The target is the bifunctional protein GlmU, a bacterial enzyme that helps make UDP-GlcNAc, a building block of the cell wall; the sequence used here may be one domain of it.

Target sequence: MGMEAKPKVVILCGGMGTRLREETEAKPKPLVEVGGHPILWHIMKLYAHAGFTDFVLCLGYKGQLIREHFEENNREGWNIIFADTGEKTNTGGRIKRAEKFIDCENFMATYGDGLSTVDLNALYDYHLRHGKVATITCVHPYSKYGEVALAKDGAVQNFVEKPVLKDYINGGFHVYKRGFLAYLGEDDVLEHKPFARLVQEKQMMGFRHEGFWHSMDTWRDKEDLNAMWNCGTPAWKIWKD

The site is a mixed surface. On one side lies a glycine-rich loop, Gly14 to Leu20, with the positive charges of Lys29 and Arg94 close by. On another is a helix running through Lys193, Phe195, Ala196, Val199 and Gln200, which offers mostly greasy surface. Between them are the strand residues Tyr168, Ile169 and Asn170, with the acids Asp113, Asp167 and Asp217 in nearby loops.

The binder is a 64-residue miniprotein with four strands and one helix.

Starting binder sequence: DIEEFEIESGDETYYIFVMKKSPNLYPVIIAFPTDDDYYTVIFLSVEAKSVDDVIQYIKDKYGL

Structure prediction before any mutation:
């Protein structure tokens, strides 16, 4: 009933984070800290900066620790629904099990380990304009030894002479019509048959993002992100304290 | 419709979904896990005469 209510943001928070095992034996990956704050907090700050403050956290592995953290530390005043989606549930199944909390015509979704400067309002507007079922943010992963800095218009600003990866990959930061939930079964891997069906039906659109994007999959990723935080204003920190 | 393949390379399994848009043009999704809840997903279109040629192209391109 509220005019133009912002969509809910569904965040996949249930995985064990096995590539960070020494960190994740005691706590789940979304609580692994960057700059003294859980990475999940950074992700939620990015959405909140764009005005999206209604969250559905799809919990699994050590989900009670995630719940306890945000119940004790929600000084931001965000609306957070904690959805128990099971410890060993695949990505699509988690979203499906959270279906009852997704009461909006469109919802946003992302992974609990990726940071980006993607313009979330531009992403949402793009999704509404094309009218298709799904939008995903598409990125070019950088080579470890070769980085290319791009301007807003895509012009190359800086480079070491290294090949630029030409394939787009799923960078997270998705938008879906609520109807997408009918594509999902309780055991689906989101990125398998559901994505393939969307592509086959011409219902998946890519939103190209050429700016900062970084995932935290490994100890090295965590170290790199913390180094960025400690050395000044990290690229993803677009909000003010 | 959608043809599905699995390619094992090293310790990883690569899940490949091959669609057909028009003669000799195949949209492809390659998914492989990067963590329990996380998958790298690559989107590409391959110009080829057959699905077998698409799979060989992918193997050559990504060293699988």
């Amino acid at each position: 009933m509220g005019m133009e209510a912002k969509p809910k943001v569904v965040i996949l928070c249930g995985g064990m984070g096995t590539r960070l095992r020494e960190e994740t034996e005691a706590k789940p990956k979304p609580l692994v800290e960057v700059g003294g704050h859980p990475i999940l907090w950074h992700i939620m700050k990015l959405y909140a900066h764009a005005g999206f403050t209604d969250f559905v956290l799809c919990l699994g592995y050590k989900g009670q620790l995630i719940r306890e953290h945000f119940e004790e530390n929600n000084r931001e005043g965000w609306n957070i629904i904690f959805a128990d989606t099971g410890e060993k549930t695949n990505t699509g199944g988690r979203i499906k099990r959270a279906e009852k909390f997704i009461d909006c015509e469109n919802f946003m979704a992302t992974y609990g380990d990726g940071l980006s400067t993607v313009d979330l309002n531009a992403l949402y507007d793009y999704h509404l304009r094309h009218g298709k079922v799904a939008t995903i943010t598409c990125v070019h992963p950088y080579s470890k030894y070769g980085e290319v800095a791009l301007a807003k218009d895509g012009a190359v600003q800086n480079f070491v002479e290294k090949p630029v990866l030409k394939d787009y990959i799923n960078g997270g930061f998705h938008v879906y019509k609520r109807g997408f939930l009918a594509y999902l079964g309780e055991d689906d891997v989101l990125e398998h048959k559901p994505f393939a069906r969307l592509v086959q039906e011409k219902q998946m659109m890519g939103f190209r993002h050429e700016g900062f994007w970084h995932s935290m999959d490994t100890w090295r990723d965590k170290e790199d992100l913390n180094a960025m935080w400690n050395c000044g204003t990290p690229a993803w920190k677009i909000w003010k304290d | 419709d959608i043809e599905e393949f699995e390619i094992e390379s090293g310790d990883e399994t690569y899940y490949i979904f091959v669609m057909k848009k028009s003669p000799n043009l195949y949209p492809v999704i390659i998914a492989f896990p990067t963590d329990d809840d996380y998958y790298t997903v690559i989107f590409l279109s391959v110009e080829a005469k057959s699905v077998d040629d698409v799979i060989q192209y992918i193997k050559d391109k990504y060293g699988l």

In its modelled complex, the binder's Ile2, Phe17, Met19 and Ile29 cover the target's helix. Its loop residues Asp35, Asp36 and Asp37 reach the glycine-rich loop, and its fourth strand pairs with the target strand through the backbones of Val41 and Phe43. The structures and the outcomes below are all computed, not measured: they are likely, but nobody has verified them. Each variant is compared with the parent, meaning the best design so far.

Tell me plainly whether K20D, in a loop of the starting binder, helps or harms predicted binding.

It helps, by prediction, and the variant becomes the parent. Lys20 has no steady contact with the target. Asp20 hydrogen-bonds to the target's Gln200 through both its backbone and its side chain, and also packs against it. A likely reason is that the shorter, acidic side chain suits a polar partner at this spot better than a long lysine does.

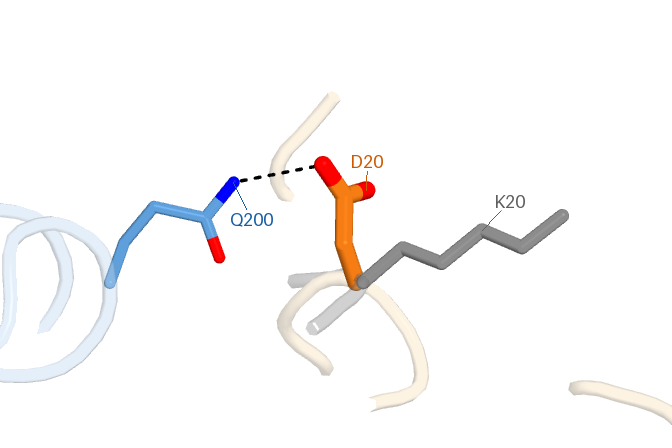
Close-up of K20D, with the old side chain in gray, the new one in orange and the target's Gln200 in blue. These views use one predicted model apiece and draw its polar contacts as dashes; the description keeps to bonds found in a majority of the models.

Hypothetically, would I2S and M19L together, both in loops, make this binder's predicted binding worse or better?

Much worse, according to the model. In the parent, Ile2 lies against the target's Ala196 and Gln200, and Met19 covers Ala196, Val199 and Gln200. The variant gives no binding arrangement that can be trusted, so its new contacts can't be read. Serine is small and polar, so it probably gives up greasy contact with the helix, but this pair alone can't show which mutation does the damage. The parent stays.

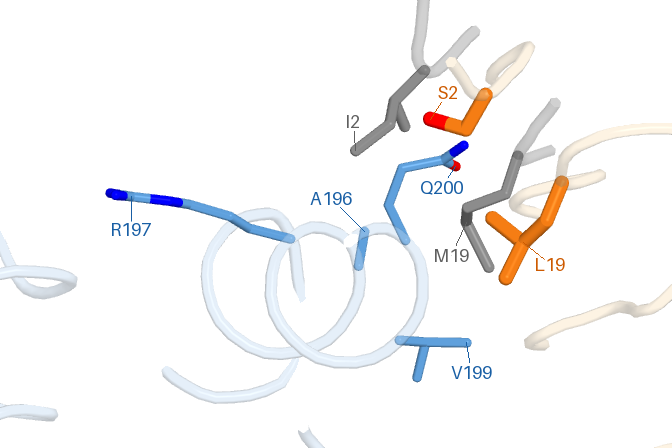
Close-up of I2S and M19L, with the target's Ala196, Arg197, Val199 and Gln200.

If you tried F17L, on the binder's second strand, what outcome for predicted binding would you anticipate?

A steep predicted decline. Phe17 sits against the target's His192, Lys193 and Ala196, while with Leu17 the model no longer settles on a reliable placement. Leucine is still greasy but is smaller and has no aromatic ring, so it probably fills this spot less well. The parent is unchanged.

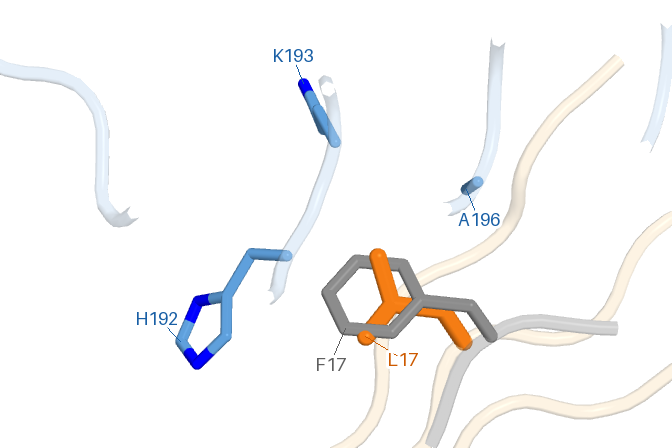
Close-up of F17L, with the target's His192, Lys193 and Ala196.

Is the V41P variant, changed on the fourth strand, worth synthesizing if the goal is tighter predicted binding?

No, it is expected to bind far worse. Val41 pairs backbone to backbone with the target's Asn170, and it also packs on Asn170, Glu191 and Phe195. Pro41 leaves no dependable modelled complex. Proline has no backbone N–H to give to a hydrogen bond and fits poorly within a strand, which is the probable cause. The parent stands.

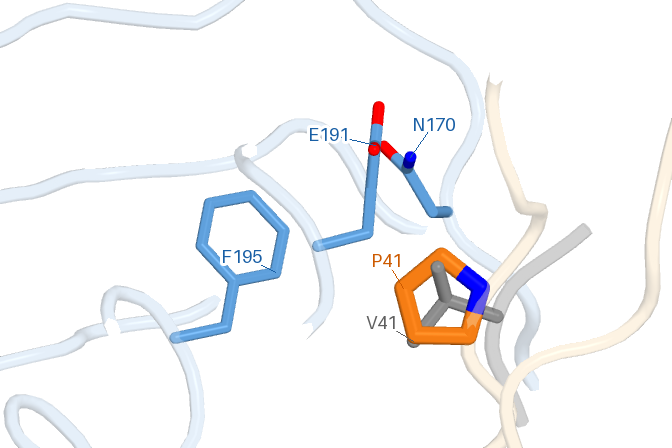
Close-up of V41P, with the target's Asn170, Glu191 and Phe195.

Real talk: is M19L on its own bad news for predicted binding?

Yes, predicted binding suffers badly. Leu19 still packs on the target's Val199 and Gln200 but loses Ala196, and the binder's Ile29 loses its contact with Phe195. Methionine's longer, more flexible side chain may simply fit this helix better. The result also informs the earlier pair: M19L is enough for a large predicted loss by itself, though that doesn't clear I2S. The parent is kept.

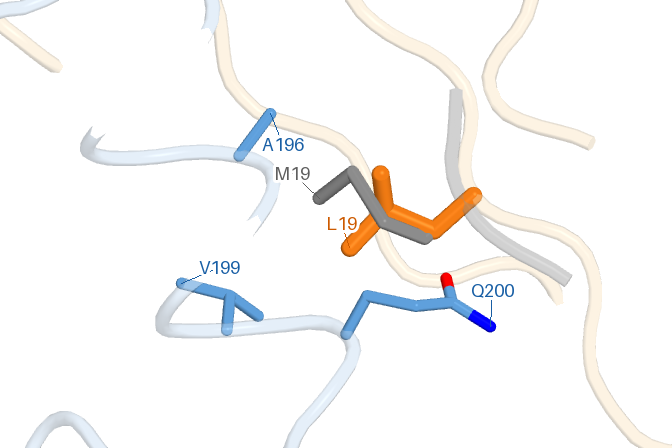
Close-up of M19L, with the target's Ala196, Val199 and Gln200.

Would you be so kind as to say whether the variant with P27M, on the third strand, and Y57F, on the helix, is predicted to bind more tightly or more loosely than the parent?

More loosely, the model suggests. Pro27 only grazes the target's Val199, and Met27 packs on it properly. Residue 57 has no steady target contact as either tyrosine or phenylalanine. Elsewhere, the binder's Phe43 gains Val199 and Lys61 gains a salt bridge with Asp167, but Asp20 loses all its contacts with Gln200. That last loss may outweigh the gains, though the two mutations can't be judged separately. The parent remains.

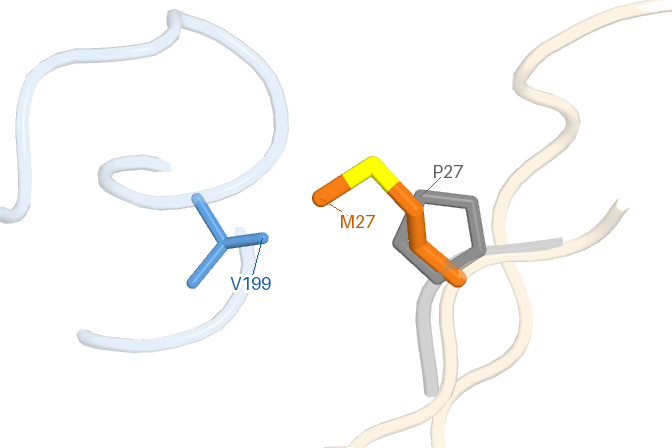
Close-up of P27M, with the target's Val199.

Tell me plainly whether F43M, on the fourth strand, helps or harms predicted binding.

It harms, by prediction, though not drastically. Phe43 packs on the target's Ile136, Asn170, Phe195 and Met204 and pairs backbone to backbone with Tyr168. Met43 keeps most of that packing and adds Leu165, but loses Asn170 and the pairing with Tyr168. Asp36 gains a side-chain hydrogen bond to the backbone of Gly17, which doesn't make up the difference. Methionine is greasy but not aromatic, so it is probably a partial substitute. The parent holds.

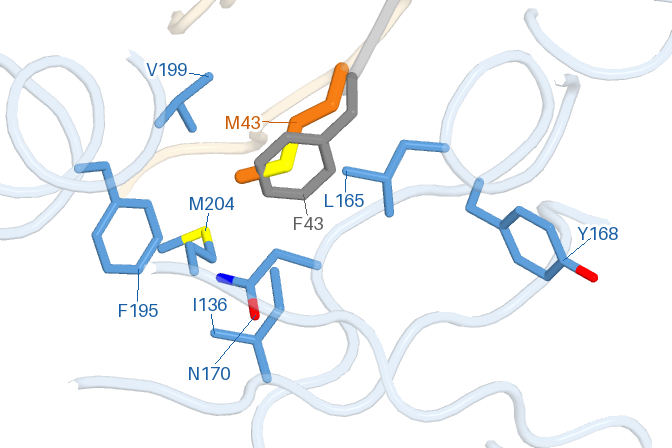
Close-up of F43M, with the target's Ile136, Leu165, Tyr168, Asn170, Phe195, Val199 and Met204.

Hypothetically, would I2L and Y38F together, both in loops, make the binder's predicted binding worse or better?

Much worse, as modelled. Ile2 packs on the target's Ala196 and Gln200, and Tyr38 on Tyr111 and Asp113. With both residues changed, no trustworthy placement emerges. Both swaps are conservative: leucine is an isomer of isoleucine, and phenylalanine lacks only tyrosine's hydroxyl. The contacts don't explain so large a drop, nor which mutation causes it. The parent is not replaced.

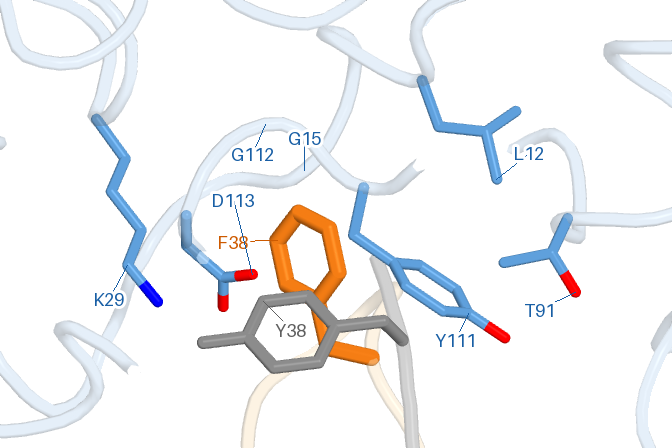
Close-up of Y38F, with the target's Leu12, Gly15, Lys29, Thr91, Tyr111, Gly112 and Asp113.

If you tried D35K, in a loop, with Y39K, at the start of the fourth strand, what would you anticipate?

A large predicted decline. Asp35 forms a salt bridge with the target's Lys29, hydrogen-bonds to the backbone of Thr18 and packs on Gly17, despite lying near the like-charged Asp113. Lys35 merely brushes Thr18, Arg19 and Asp217. Tyr39 packs on Val189, Glu191 and His192; Lys39 instead packs on Tyr111, forms salt bridges with Asp113 and Asp217 and makes a backbone hydrogen bond to Asn170, but sits near the like-charged Lys29. The whole binder shifts, and Tyr38 and Val41 lose packing. New salt bridges evidently don't repay what is lost, perhaps because lysine at 35 puts positive charge where the target is already positive. The two effects can't be separated, and the parent stays.

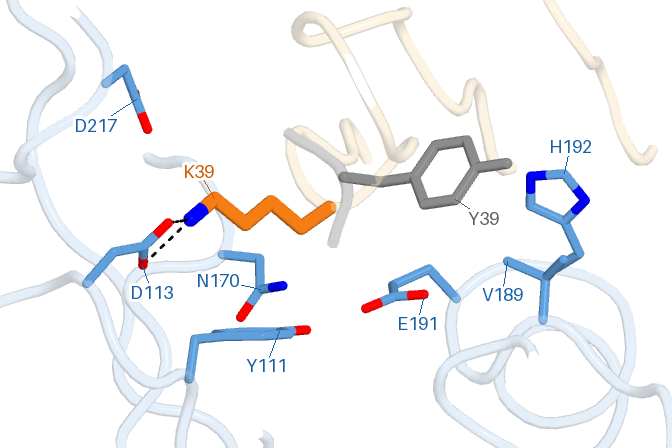
Close-up of Y39K, with the target's Tyr111, Asp113, Asn170, Val189, Glu191, His192 and Asp217.

Is the variant with D36N, in a loop, and F43I, on the fourth strand, worth synthesizing if the goal is tighter predicted binding?

No, it is predicted to bind far worse. Residue 36 touches the target only lightly, before and after. At 43 the change is bigger: Phe43's broad packing and its backbone pairing with Tyr168 give way to light touches on Ile136, Tyr168, Val199 and Met204. The binder's Val41 also loses Phe195. Isoleucine is smaller and not aromatic, so it likely fills the space poorly, although D36N may contribute. The parent is retained.

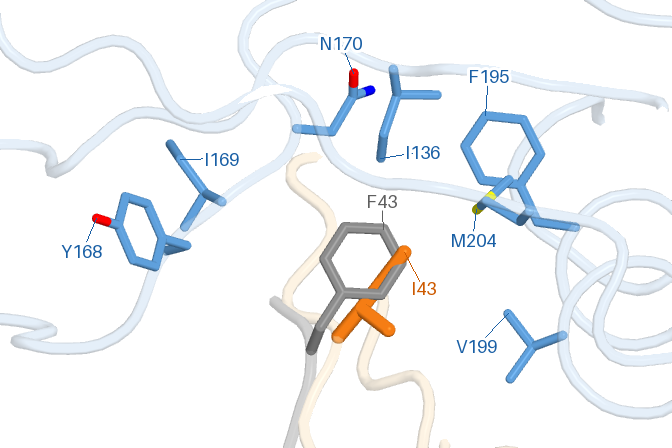
Close-up of F43I, with the target's Ile136, Tyr168, Ile169, Asn170, Phe195, Val199 and Met204.

Real talk: is S45F, at the far end of the fourth strand, bad news for predicted binding?

No, it is neutral news: predicted binding hardly moves. Ser45 just grazes the target's Val164, whereas Phe45 packs on Leu165, and Lys61 gains a salt bridge with Asp167. The added contacts look favorable, yet they bring no clear gain, and the contacts don't say why. The parent is still the one with K20D alone.

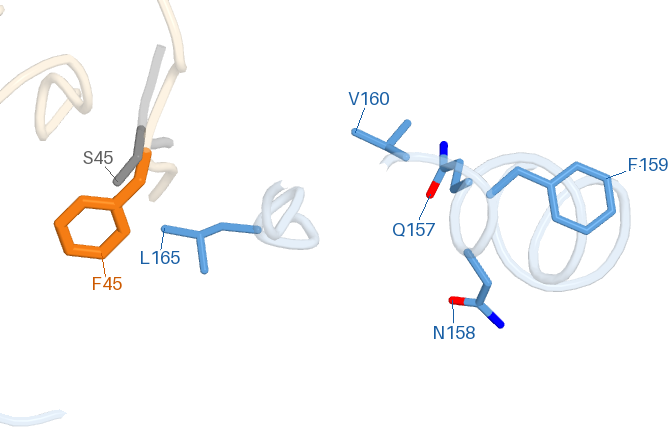
Close-up of S45F, with the target's Gln157, Asn158, Phe159, Val160 and Leu165.

Would you kindly say whether the K61R variant, changed on the helix, is predicted to bind more tightly or more loosely than the parent?

More tightly, by prediction, and it becomes the new parent, carrying K20D and K61R. Lys61 has no steady contact in the previous parent, while Arg61 forms a salt bridge with the target's Asp167. Both side chains are positive, but arginine's larger charged group can probably hold an acid more reliably.

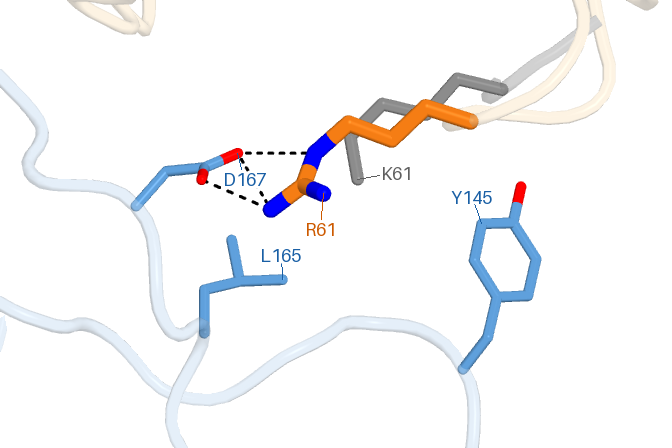
Close-up of K61R, with the target's Tyr145, Leu165 and Asp167.

Tell me plainly whether L44F, on the fourth strand, helps or harms predicted binding.

It harms, and the predicted loss is large. Leu44 packs on the target's Asp167, but Phe44 finds no steady contact. The neighboring Phe43 loses Ile169, while Asp35 gains a side-chain hydrogen bond to the backbone of Gly17. The bulkier ring probably doesn't fit here and may disturb its neighbor. The parent stays.

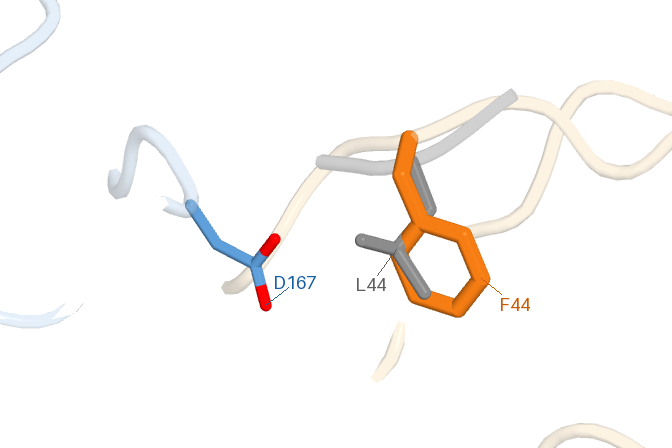
Close-up of L44F, with the target's Asp167.

Hypothetically, would Y38H, in a loop, and V41T, on the fourth strand, together make the binder's predicted binding worse or better?

Better, the model predicts, and the variant becomes the parent. Tyr38 packs on the target's Tyr111; His38 does too, and adds packing and a hydrogen bond with Asp113. Thr41 keeps Val41's backbone pairing with Asn170 and adds a side-chain hydrogen bond to that residue. It gives up Glu191 but packs on Phe195. Both new side chains can hydrogen-bond to polar neighbors, a plausible reason for the gain, though its split between them is unknown.

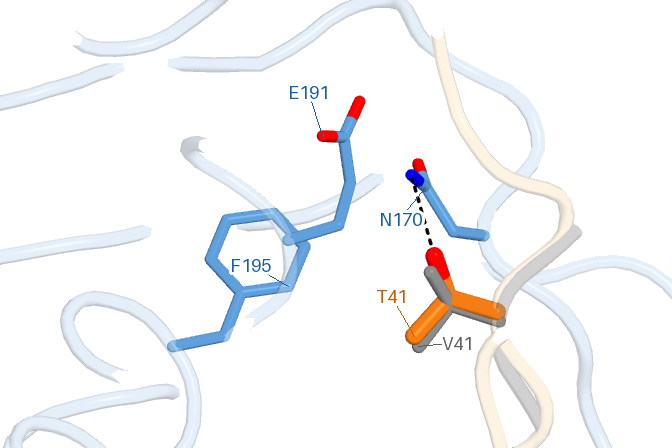
Close-up of V41T, with the target's Asn170, Glu191 and Phe195.

If you tried D1S, in the loop at the binder's start, with S45N, on the fourth strand, what would you anticipate?

Essentially no change in predicted binding. Residue 1 only skims the target's Gln200 either way, and residue 45 has no steady contact either way. Asp35 gains a backbone hydrogen bond to Thr18 but comes near the like-charged Asp217. Changes at positions that hardly meet the target would be expected to matter little. The parent is kept.

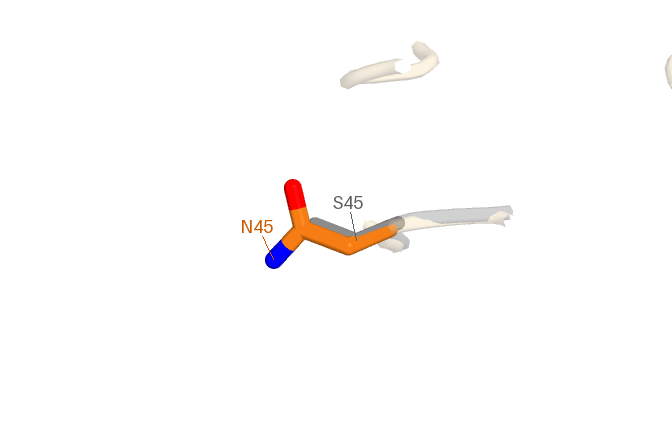
Close-up of S45N, with no target residue close enough to be drawn.

Is the D37N variant, changed in a loop, worth synthesizing if the goal is tighter predicted binding?

No, it is predicted to bind less well than the parent. Asp37 packs on the target's Gly15 and forms a salt bridge with Arg94. Asn37 turns to Asn90 instead, packing and hydrogen-bonding there, while Asp36 gains packing on Met16. Asparagine is nearly the same size but carries no charge, so losing the attraction to Arg94 is the likely cost. The parent remains.

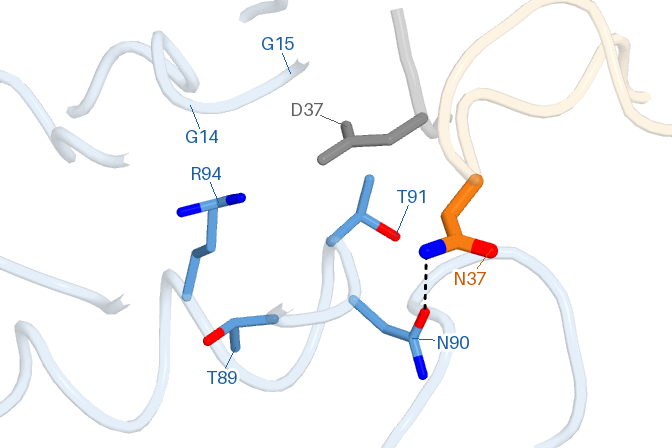
Close-up of D37N, with the target's Gly14, Gly15, Thr89, Asn90, Thr91 and Arg94.

Real talk: is S22D, in a loop, bad news for predicted binding?

No, it's neutral: predicted binding is about the same. Ser22 has no steady target contact, whereas Asp22 forms a salt bridge with the target's Lys202. Asp36 also gains packing on Met16 and a side-chain hydrogen bond to its backbone. Perhaps the new salt bridge is too exposed to water to add much. The parent is not replaced.

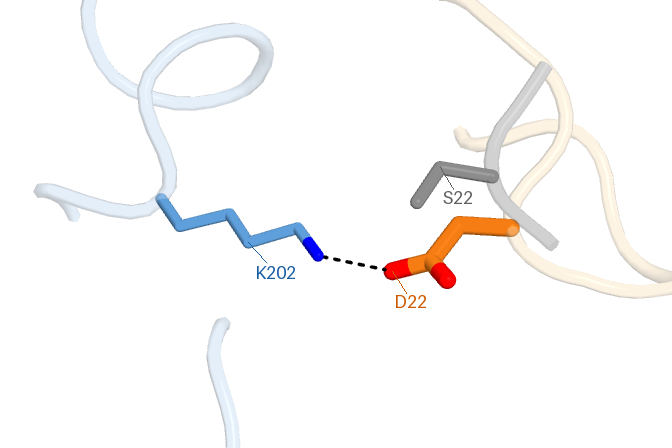
Close-up of S22D, with the target's Lys202.

The best design is therefore the starting binder with K20D, K61R, Y38H and V41T, and it is predicted to bind far better than the start.

Final binder sequence: DIEEFEIESGDETYYIFVMDKSPNLYPVIIAFPTDDDHYTTIFLSVEAKSVDDVIQYIKDRYGL

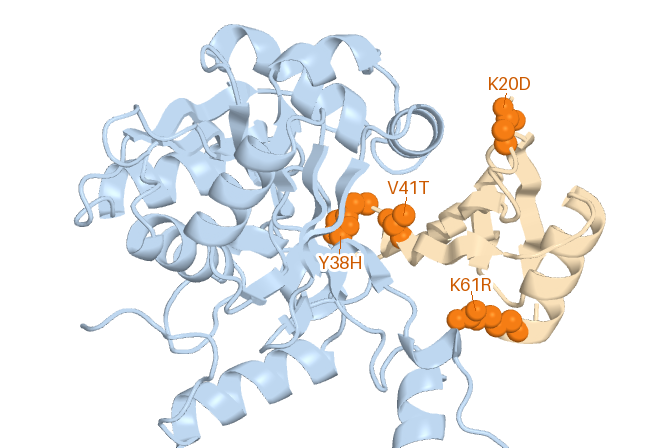
The whole final complex, with the target in pale blue, the binder in pale orange and the side chains that differ from the start as orange spheres.

What does this target want from a binder? Against the helix around Ala196 and Val199, the predictions favor well-fitted greasy side chains: phenylalanine at 17 and methionine at 19, where leucine alone is costly at either position. Isoleucine at 2 looks worth keeping, but it was changed only alongside other residues. Next to this patch, aspartate at 20 suits Gln200.

Along the target strand, the fourth strand of the binder needs its backbone pairing. Position 41 should avoid proline; threonine looks good there, though it was tried only together with histidine at 38, which meets Asp113. Position 43 favors phenylalanine: methionine is worse, and isoleucine, tested with D36N, fares worse still. Position 44 favors leucine over phenylalanine.

Charge should oppose charge. Aspartate at 37 answers Arg94, and arginine at 61 answers Asp167. Aspartate at 35 faces Lys29 and tyrosine at 39 packs near His192; replacing both with lysine is predicted to be very harmful, with the blame unassigned. At the edges, the changes tried at 22 and 45, and at 1 alongside 45, make little predicted difference, so a new contact there is no promise of a better predicted result.